Interviewer: The target is a YdhG-like domain-containing protein from the Bacteria candidate phyla, possibly just one domain of it, and the binder is an 87-residue minibinder.

Target: MKSPWYEYLNKLDKEKRDIVVTILAIAKKHTLEPEETMSYGVPTLKSNGNYIIAVAAHKNHVGVYPFGEAPIIAVKHMLGDVKTSKGTICFPYNALPTEEQLAAIVAFNLNR

Starting binder: MSREERRVKRIIKEAFTEVVEENPDEFLPDLDPDMIELLAEAMAPRIVRRGALTRREIIEEMIRILETDPKIPGHPPELAKELKKRL

A model of the two together, with the target as the first chain:
């Protein structure tokens, strides 16, 4: 069975597709017993029924959605000037998320 | 997507766009046109299945979804709060 992310990824241009695939692969590597799903049209990882992280490519940024304010507060010290809201981290394309940032978000949600 | 789903999607997009235009510092850049498109595309069929017909009924269903569905990316409580002002 193909990944539930397949149709979303195929609609992206190649550059954005490669970026999202890379970010999701890194996040998945750090996710215990990962389940790939879609949530409101956004590629999403779950673990043991818990929502861990969702990632979408937009015109001017990559949205990282860690399903709550708490994981954002927990990793904010690592984000520098990257803009956050209560439910979103907005990574510009010239400052994409690092593996360390993604791992920290995933780790927080796995242990919450 | 059916004709009614397209109509409902358009109403959803307009409502979210109004919220962002009135509150840009709170919702941008994350609730941009691309994110609005994704949310509206996902919500419209659900709202049609609930039988919502008027703009008010559609907004009421948007609020219900935002307040009750744990799998929505972003910040649904703040968005629901702003939508309530438009009832």
């Amino acid at each position: 069975m193909k990944s539930p992310w397949y149709e979303y990824l195929n609609k992206l241009d190649k550059e954005k597709r490669d970026i999202v695939v890379t970010i999701l692969a890194i996040a998945k590597k750090h996710t215990l017993e990962p389940e790939e799903t879609m949530s409101y049209g956004v590629p999403t990882l779950k673990s043991n029924g818990n929502y861990i992280i969702a990632v979408a490519a937009h015109k001017n940024h990559v949205g990282v959605y860690p399903f709550g304010e708490a994981p954002i507060i927990a990793v904010k010290h690592m984000l520098g000037d990257v803009k956050t809201s209560k439910g979103t981290i907005c990574f510009p394309y010239n400052a994409l998320p690092t593996e360390e940032q993604l791992a920290a978000i995933v780790a927080f949600n796995l242990n919450r | 997507m059916s004709r009614e789903e397209r109509r409902v999607k358009r109403i959803i997009k307009e409502a979210f766009t109004e919220v962002v235009e009135e509150n840009p510092d709170e919702f941008l850049p994350d609730l941009d046109p691309d994110m609005i498109e994704l949310l509206a595309e996902a919500m419209a069929p659900r709202i049609v299945r609930r039988g919502a017909l008027t703009r008010r009924e559609i907004i009421e269903e948007m609020i219900r979804i935002l307040e009750t569905d744990p799998k929505i990316p972003g910040h649904p409580p703040e968005l629901a709060k702003e939508l309530k002002k438009r009832l």

Where is the site?

Designer: It spans target strands bearing Ser39, Val42, Tyr51, Tyr65 and Cys90, and loops including Tyr40, Gly41, His58, Lys59 and the stretch from Lys83 to Thr88. All structures and binding effects here are computed rather than measured. Each candidate is compared with the incumbent, the best design so far.

Interviewer: The binder's loop residue Asp32 rests against target His58. Could tyrosine in its place strengthen binding?

Designer: No, predicted binding falls sharply, and no reliable bound arrangement emerges. The ring may be too bulky, or the loop may need aspartate's charge.

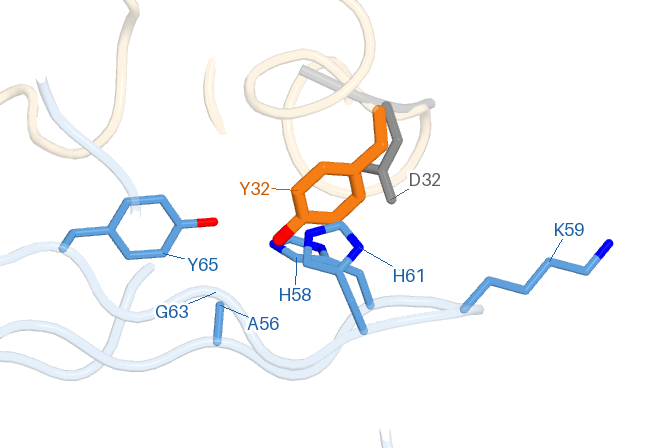
Tyrosine in place of Asp32 (new side chain orange, old gray), overlaid on the earlier pose near target His58 and Lys59 (blue). Each close-up shows one of several predicted models, with close polar atoms joined by dashes; the description keeps to bonds found in a majority of the models.

Interviewer: Leu38, in the binder's third helix, lies against target Gly41. Is the candidate with glutamine there a poorer binder?

Designer: Yes, it is predicted to be poorer. Glutamine only grazes Gly41 and its neighbors, and binder Met35 loses target Tyr65. The flat surface at a glycine probably suits a nonpolar side chain.

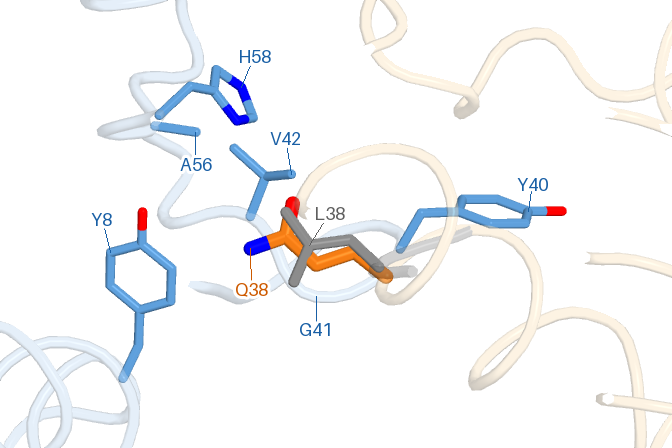
Glutamine in place of Leu38, near target Tyr40, Gly41 and Val42.

Interviewer: Ala42, on that helix, touches target Tyr40. Suppose leucine were there. Would binding suffer?

Designer: Yes, severely, in the prediction. The complex cannot be placed with confidence, perhaps because leucine needs more room than the ring leaves.

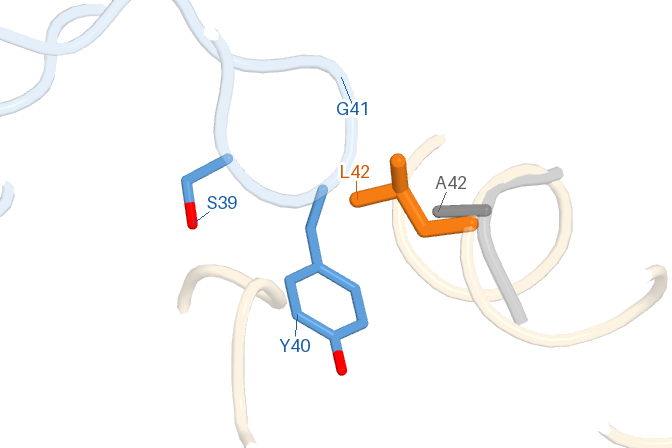
Leucine in place of Ala42, overlaid on the earlier pose beside target Tyr40 and Gly41.

Interviewer: Met35 nestles against target His58 and Tyr65. Does aspartate in its place leave affinity intact?

Designer: No, predicted affinity drops steeply, with no dependable docking. A short, charged side chain is presumably a poor substitute for nonpolar contact with those rings.

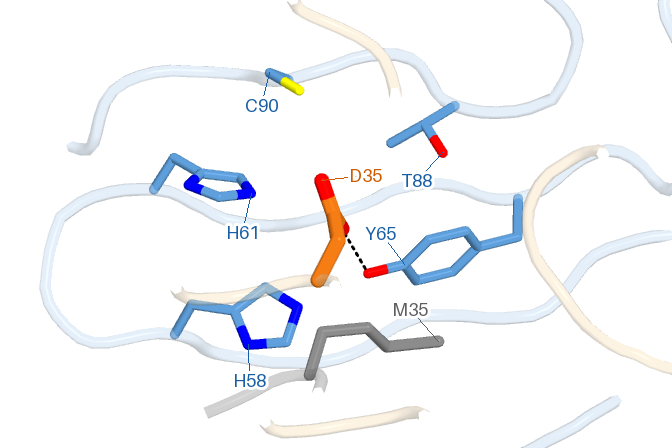
Aspartate in place of Met35, near target His58 and Tyr65.

Interviewer: Could threonine in place of Asp32, beside target His58, improve binding?

Designer: No, computed binding is much weaker and the binder's placement uncertain. Threonine is small, so bulk cannot explain both replacements here. Aspartate's charge or its influence on loop shape probably matters.

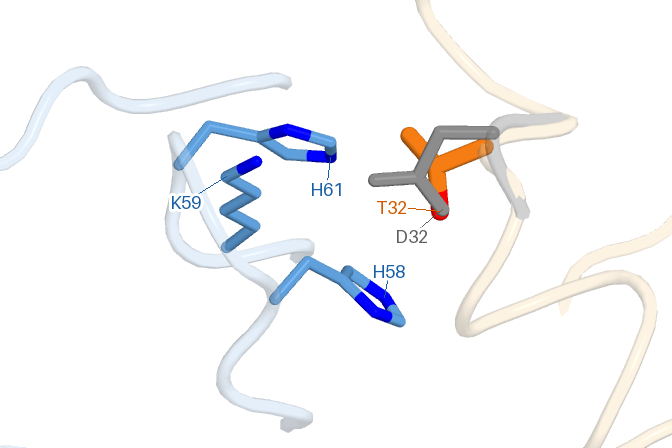
Threonine in place of Asp32, overlaid on the earlier pose near target His58, Lys59 and His61.

Interviewer: Is methionine in place of Ala42, against target Tyr40, worse than the incumbent?

Designer: Yes, far worse by prediction, with no trustworthy fit. Even a flexible side chain seems too large here.

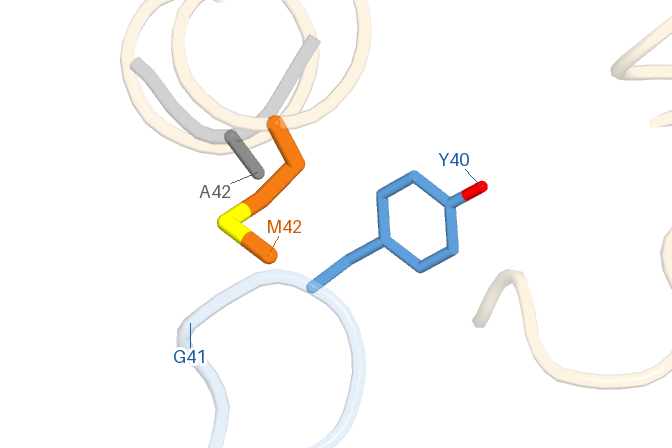
Methionine in place of Ala42, beside target Tyr40 and Gly41.

Interviewer: The binder's loop residue His75 has no consistent target contact. Suppose it were asparagine. Would binding weaken?

Designer: No, it is expected to improve, and this becomes the incumbent. Asn75 merely brushes target Lys86, so the contacts don't explain the gain.

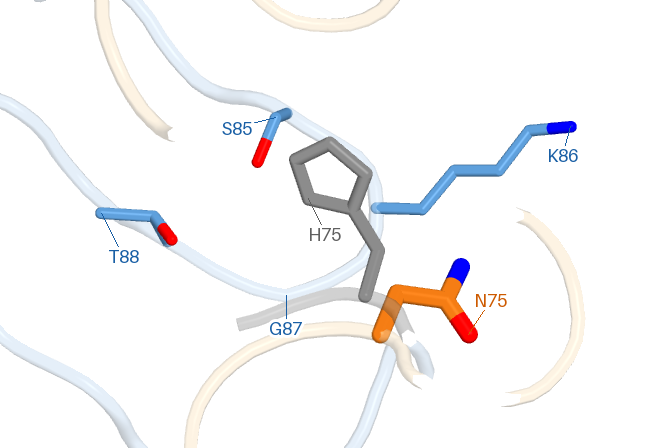
Asparagine in place of His75, near target Ser85, Lys86 and Gly87.

Interviewer: Arg46, in the third helix, hydrogen-bonds to target Tyr40. Does methionine there preserve affinity?

Designer: Predicted affinity actually rises a great deal, so Met46 joins Asn75 in the incumbent. Methionine lies against Tyr40, suggesting that an uncharged, nonpolar neighbor serves this ring better than arginine's hydrogen bond.

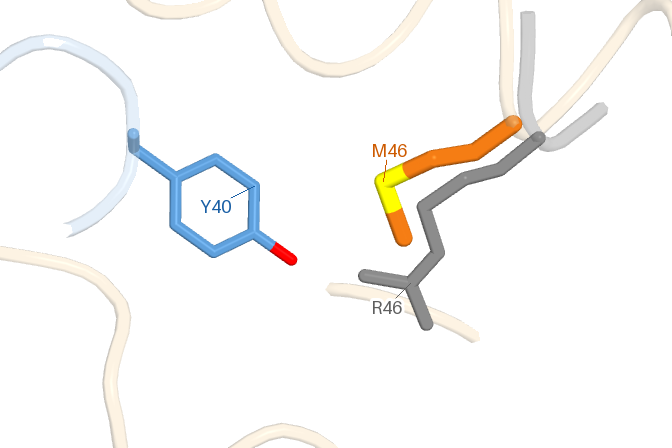
Methionine in place of Arg46, beside target Tyr40.

Interviewer: Asp34 touches target His58 and hydrogen-bonds to the backbone of target Lys59. Could glutamate there boost binding?

Designer: No, modelled binding stays about level, and Asp34 remains. Glutamate keeps both contacts, while binder Asp32 gains a hydrogen bond to His58. Either length of acid appears to fit.

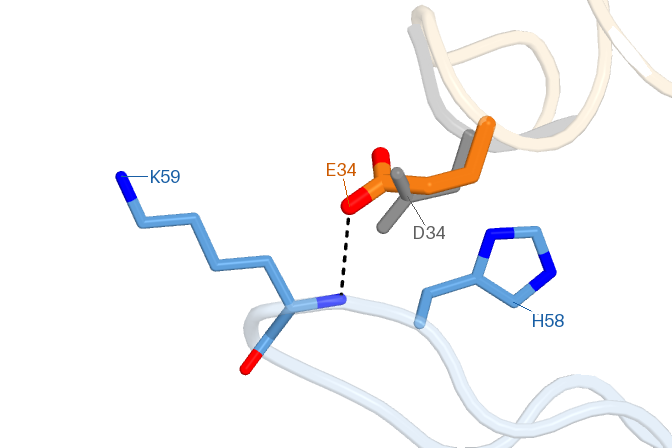
Glutamate in place of Asp34, beside target His58 and Lys59.

Interviewer: Pro29, in the second helix, sits against target Lys83 and Cys90. Does leucine there make a poorer binder?

Designer: Yes, according to the prediction. Leucine also reaches target Thr84, Ser85 and Thr88, but binder Pro73 loses target Ser39 and Ala54, and binder Pro77 loses target Lys86. The local gain may shift the binder at a cost elsewhere.

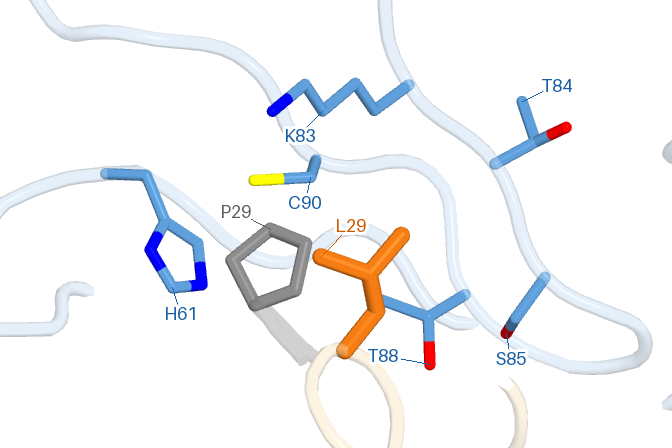
Leucine in place of Pro29, near target Lys83, Ser85, Thr88 and Cys90.

Interviewer: Asp30 hydrogen-bonds to target Ser85 and touches target Thr88 and Cys90. Suppose proline were there. Would binding decline?

Designer: Yes, the computed decline is large. Proline holds no lasting contact, and binder Pro77 and Glu78 stop resting on target Lys86. Its side chain cannot hydrogen-bond, and it may distort the helix.

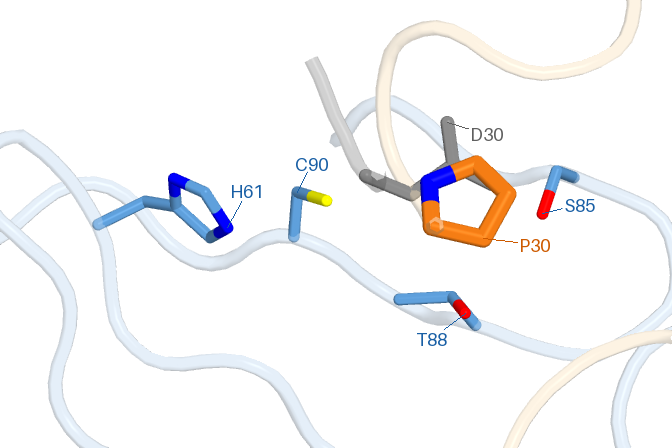
Proline in place of Asp30, near target Ser85, Thr88 and Cys90.

Interviewer: Does glutamate in place of Met46, which lies against target Tyr40, leave affinity intact?

Designer: No, predicted affinity plunges. Glutamate makes no stable contact, and binder Asp34 and Pro73 lose packing, despite new hydrogen bonds elsewhere. Since methionine beats both arginine and glutamate, this position seems to prefer no charge.

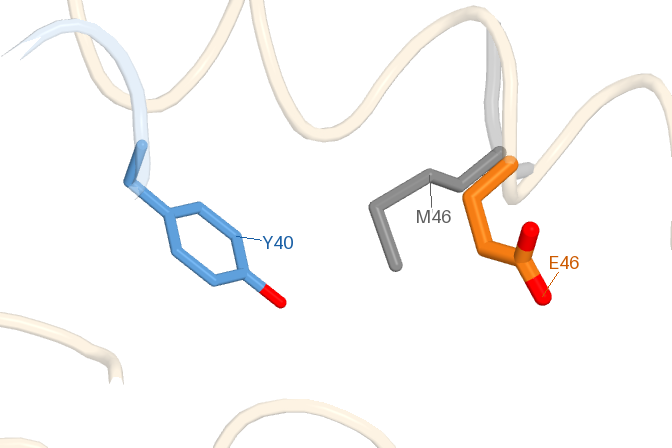
Glutamate in place of Met46, near target Tyr40.

Interviewer: The binder's loop residue Lys71 touches target Tyr40 and Tyr51, and its backbone hydrogen-bonds to target Ser39. Could leucine there help?

Designer: No, it is expected to bind far less well. The backbone bond and Tyr51 contact survive, but the Tyr40 contact goes, as does binder Asp32's packing on target His58. Lysine's reach, and perhaps its charge, may suit the two rings.

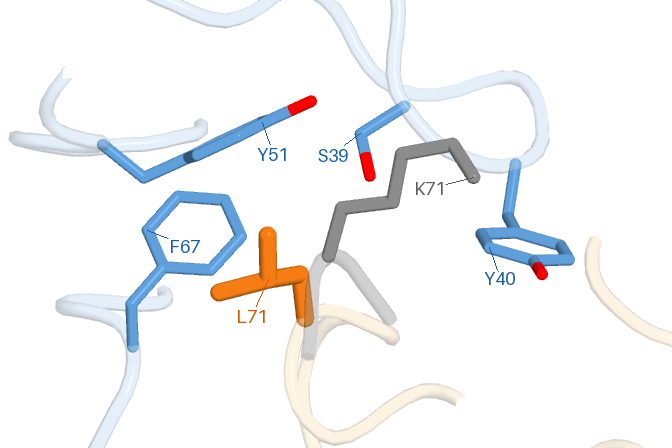
Leucine in place of Lys71, near target Ser39, Tyr40 and Tyr51.

Interviewer: Is threonine in place of Ala42, next to target Tyr40, poorer than the incumbent?

Designer: Yes, much poorer in the prediction. Threonine still touches Tyr40, but binder Pro73 and Pro77 lose contacts. All three larger residues fare badly here, suggesting that alanine lets the helix approach closely.

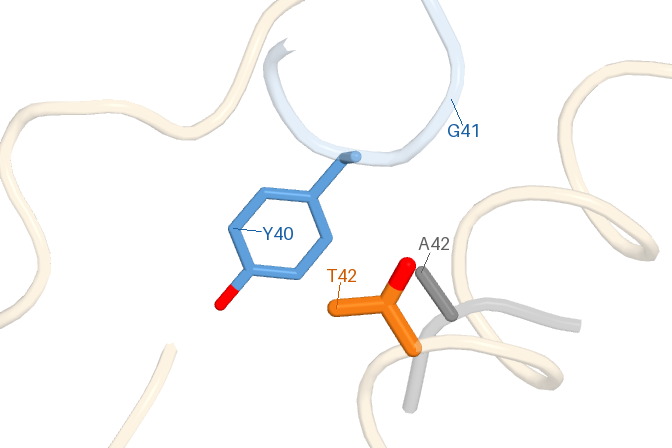
Threonine in place of Ala42, beside target Tyr40 and Gly41.

Interviewer: Binder Leu39 also leans on target Tyr40. Suppose it were lysine. Would this be a weaker binder?

Designer: No, it is predicted to be stronger, and Lys39 is carried forward. Lysine only skims Tyr40, and binder Met43 loses that ring. However, binder Pro29 gains target Ser85 and Thr88, and binder Asp30 hydrogen-bonds to the backbone of target Gly87. The benefit may come from reseating the binder, though other contacts are lost too.

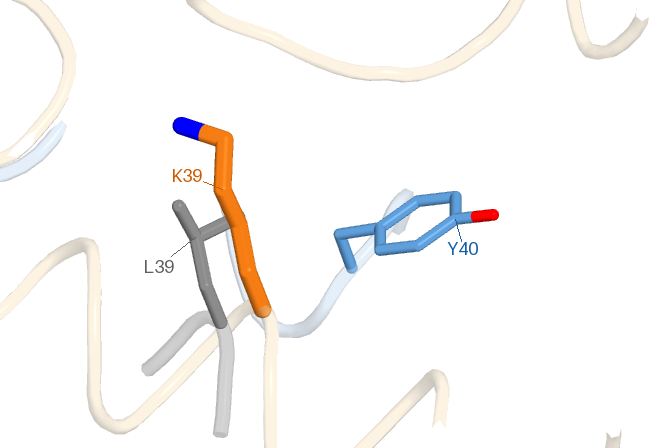
Lysine in place of Leu39, near target Tyr40.

Interviewer: The binder's loop residue Asp69 both touches and hydrogen-bonds to target Tyr40. Does glutamate there keep affinity intact?

Designer: No, computed affinity falls a long way. Glutamate scarcely meets the ring, the hydrogen bond disappears, and binder Lys71 loses packing on target Ser39. The charge is unchanged, so the extra carbon probably misplaces the acid group.

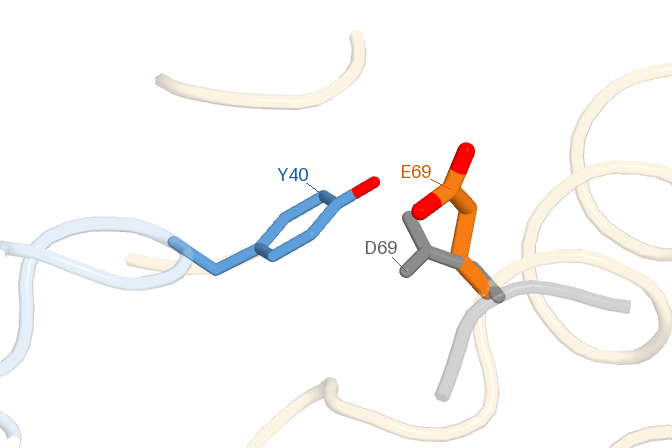
Glutamate in place of Asp69, near target Tyr40.

Interviewer: Met35 now contacts target Val42, His58 and Tyr65. Could tyrosine there enhance binding?

Designer: No, predicted binding weakens. Tyrosine keeps those partners, but hydrogen bonds rearrange, with binder Asp30 losing target Gly87 and binder Asp34 swapping target His58 for Lys59. Flexible, nonpolar methionine seems to fit better than either a rigid ring or a short acid.

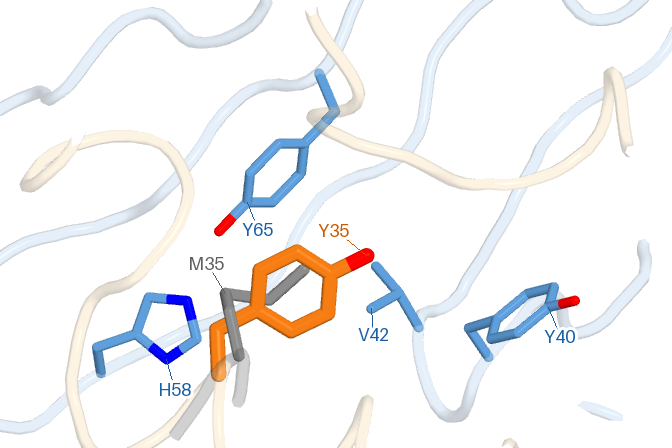
Tyrosine in place of Met35, among target Val42, His58 and Tyr65.

Interviewer: Glu26, in the second helix, makes only glancing contact with target Ser85. Is the candidate with lysine there poorer?

Designer: No, it is modelled as roughly equivalent, and Glu26 stays. Lysine is just as peripheral, which probably explains the tolerance, although binder Asp30 loses its bond to target Gly87.

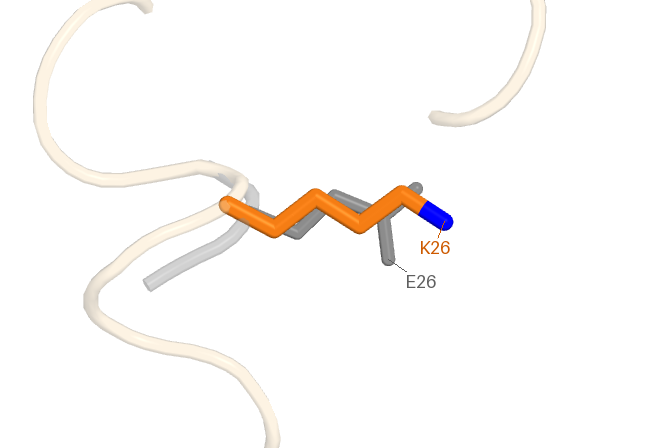
Lysine in place of Glu26, with no target residue close enough to be drawn.

Interviewer: Which design comes out best overall?

Designer: The one with asparagine in place of His75, methionine in place of Arg46 and lysine in place of Leu39. It is predicted to bind far better than the starting design, with a confidently modelled interface.

Final binder: MSREERRVKRIIKEAFTEVVEENPDEFLPDLDPDMIELKAEAMAPMIVRRGALTRREIIEEMIRILETDPKIPGNPPELAKELKKRL

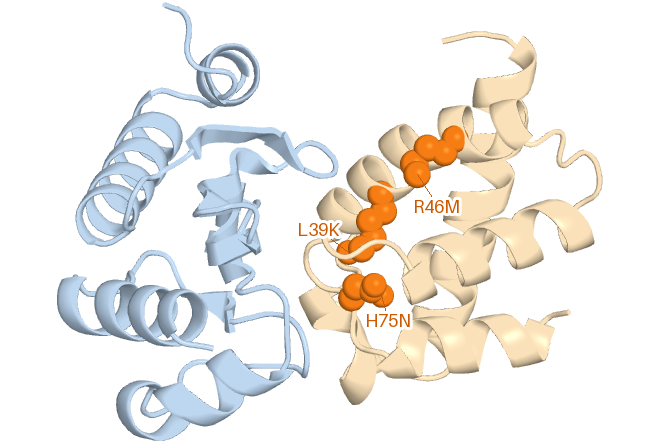
The final complex, with the target pale blue, the binder pale orange and the changed side chains as orange spheres.

Interviewer: What does this target want from a binder?

Designer: The predictions favor a close fit around target Tyr40, using the binder's tiny Ala42, short hydrogen-bonding Asp69 and long Lys71. Binder Ile72 and Pro73 also contact that ring, though neither is varied. Uncharged methionine is preferred at binder position 46 and lysine at 39, although neither holds a steady contact in the final model. Asparagine is favored at 75 for unclear reasons.

Around target Gly41, His58 and Tyr65, they favor the binder's nonpolar Leu38 and flexible Met35, with aspartate at 32 and either acid at 34. Against target Ser85 and Thr88, they favor the binder's compact Pro29 and hydrogen-bonding Asp30, while binder Glu78, also untested, forms a salt bridge with target Lys86.

They argue against enlarging binder position 42, lengthening the acid at 69, placing charge at 35 or 46, and giving up the aspartates at 30 and 32. Extra contacts at one residue are also a poor guide when they loosen the rest of the interface.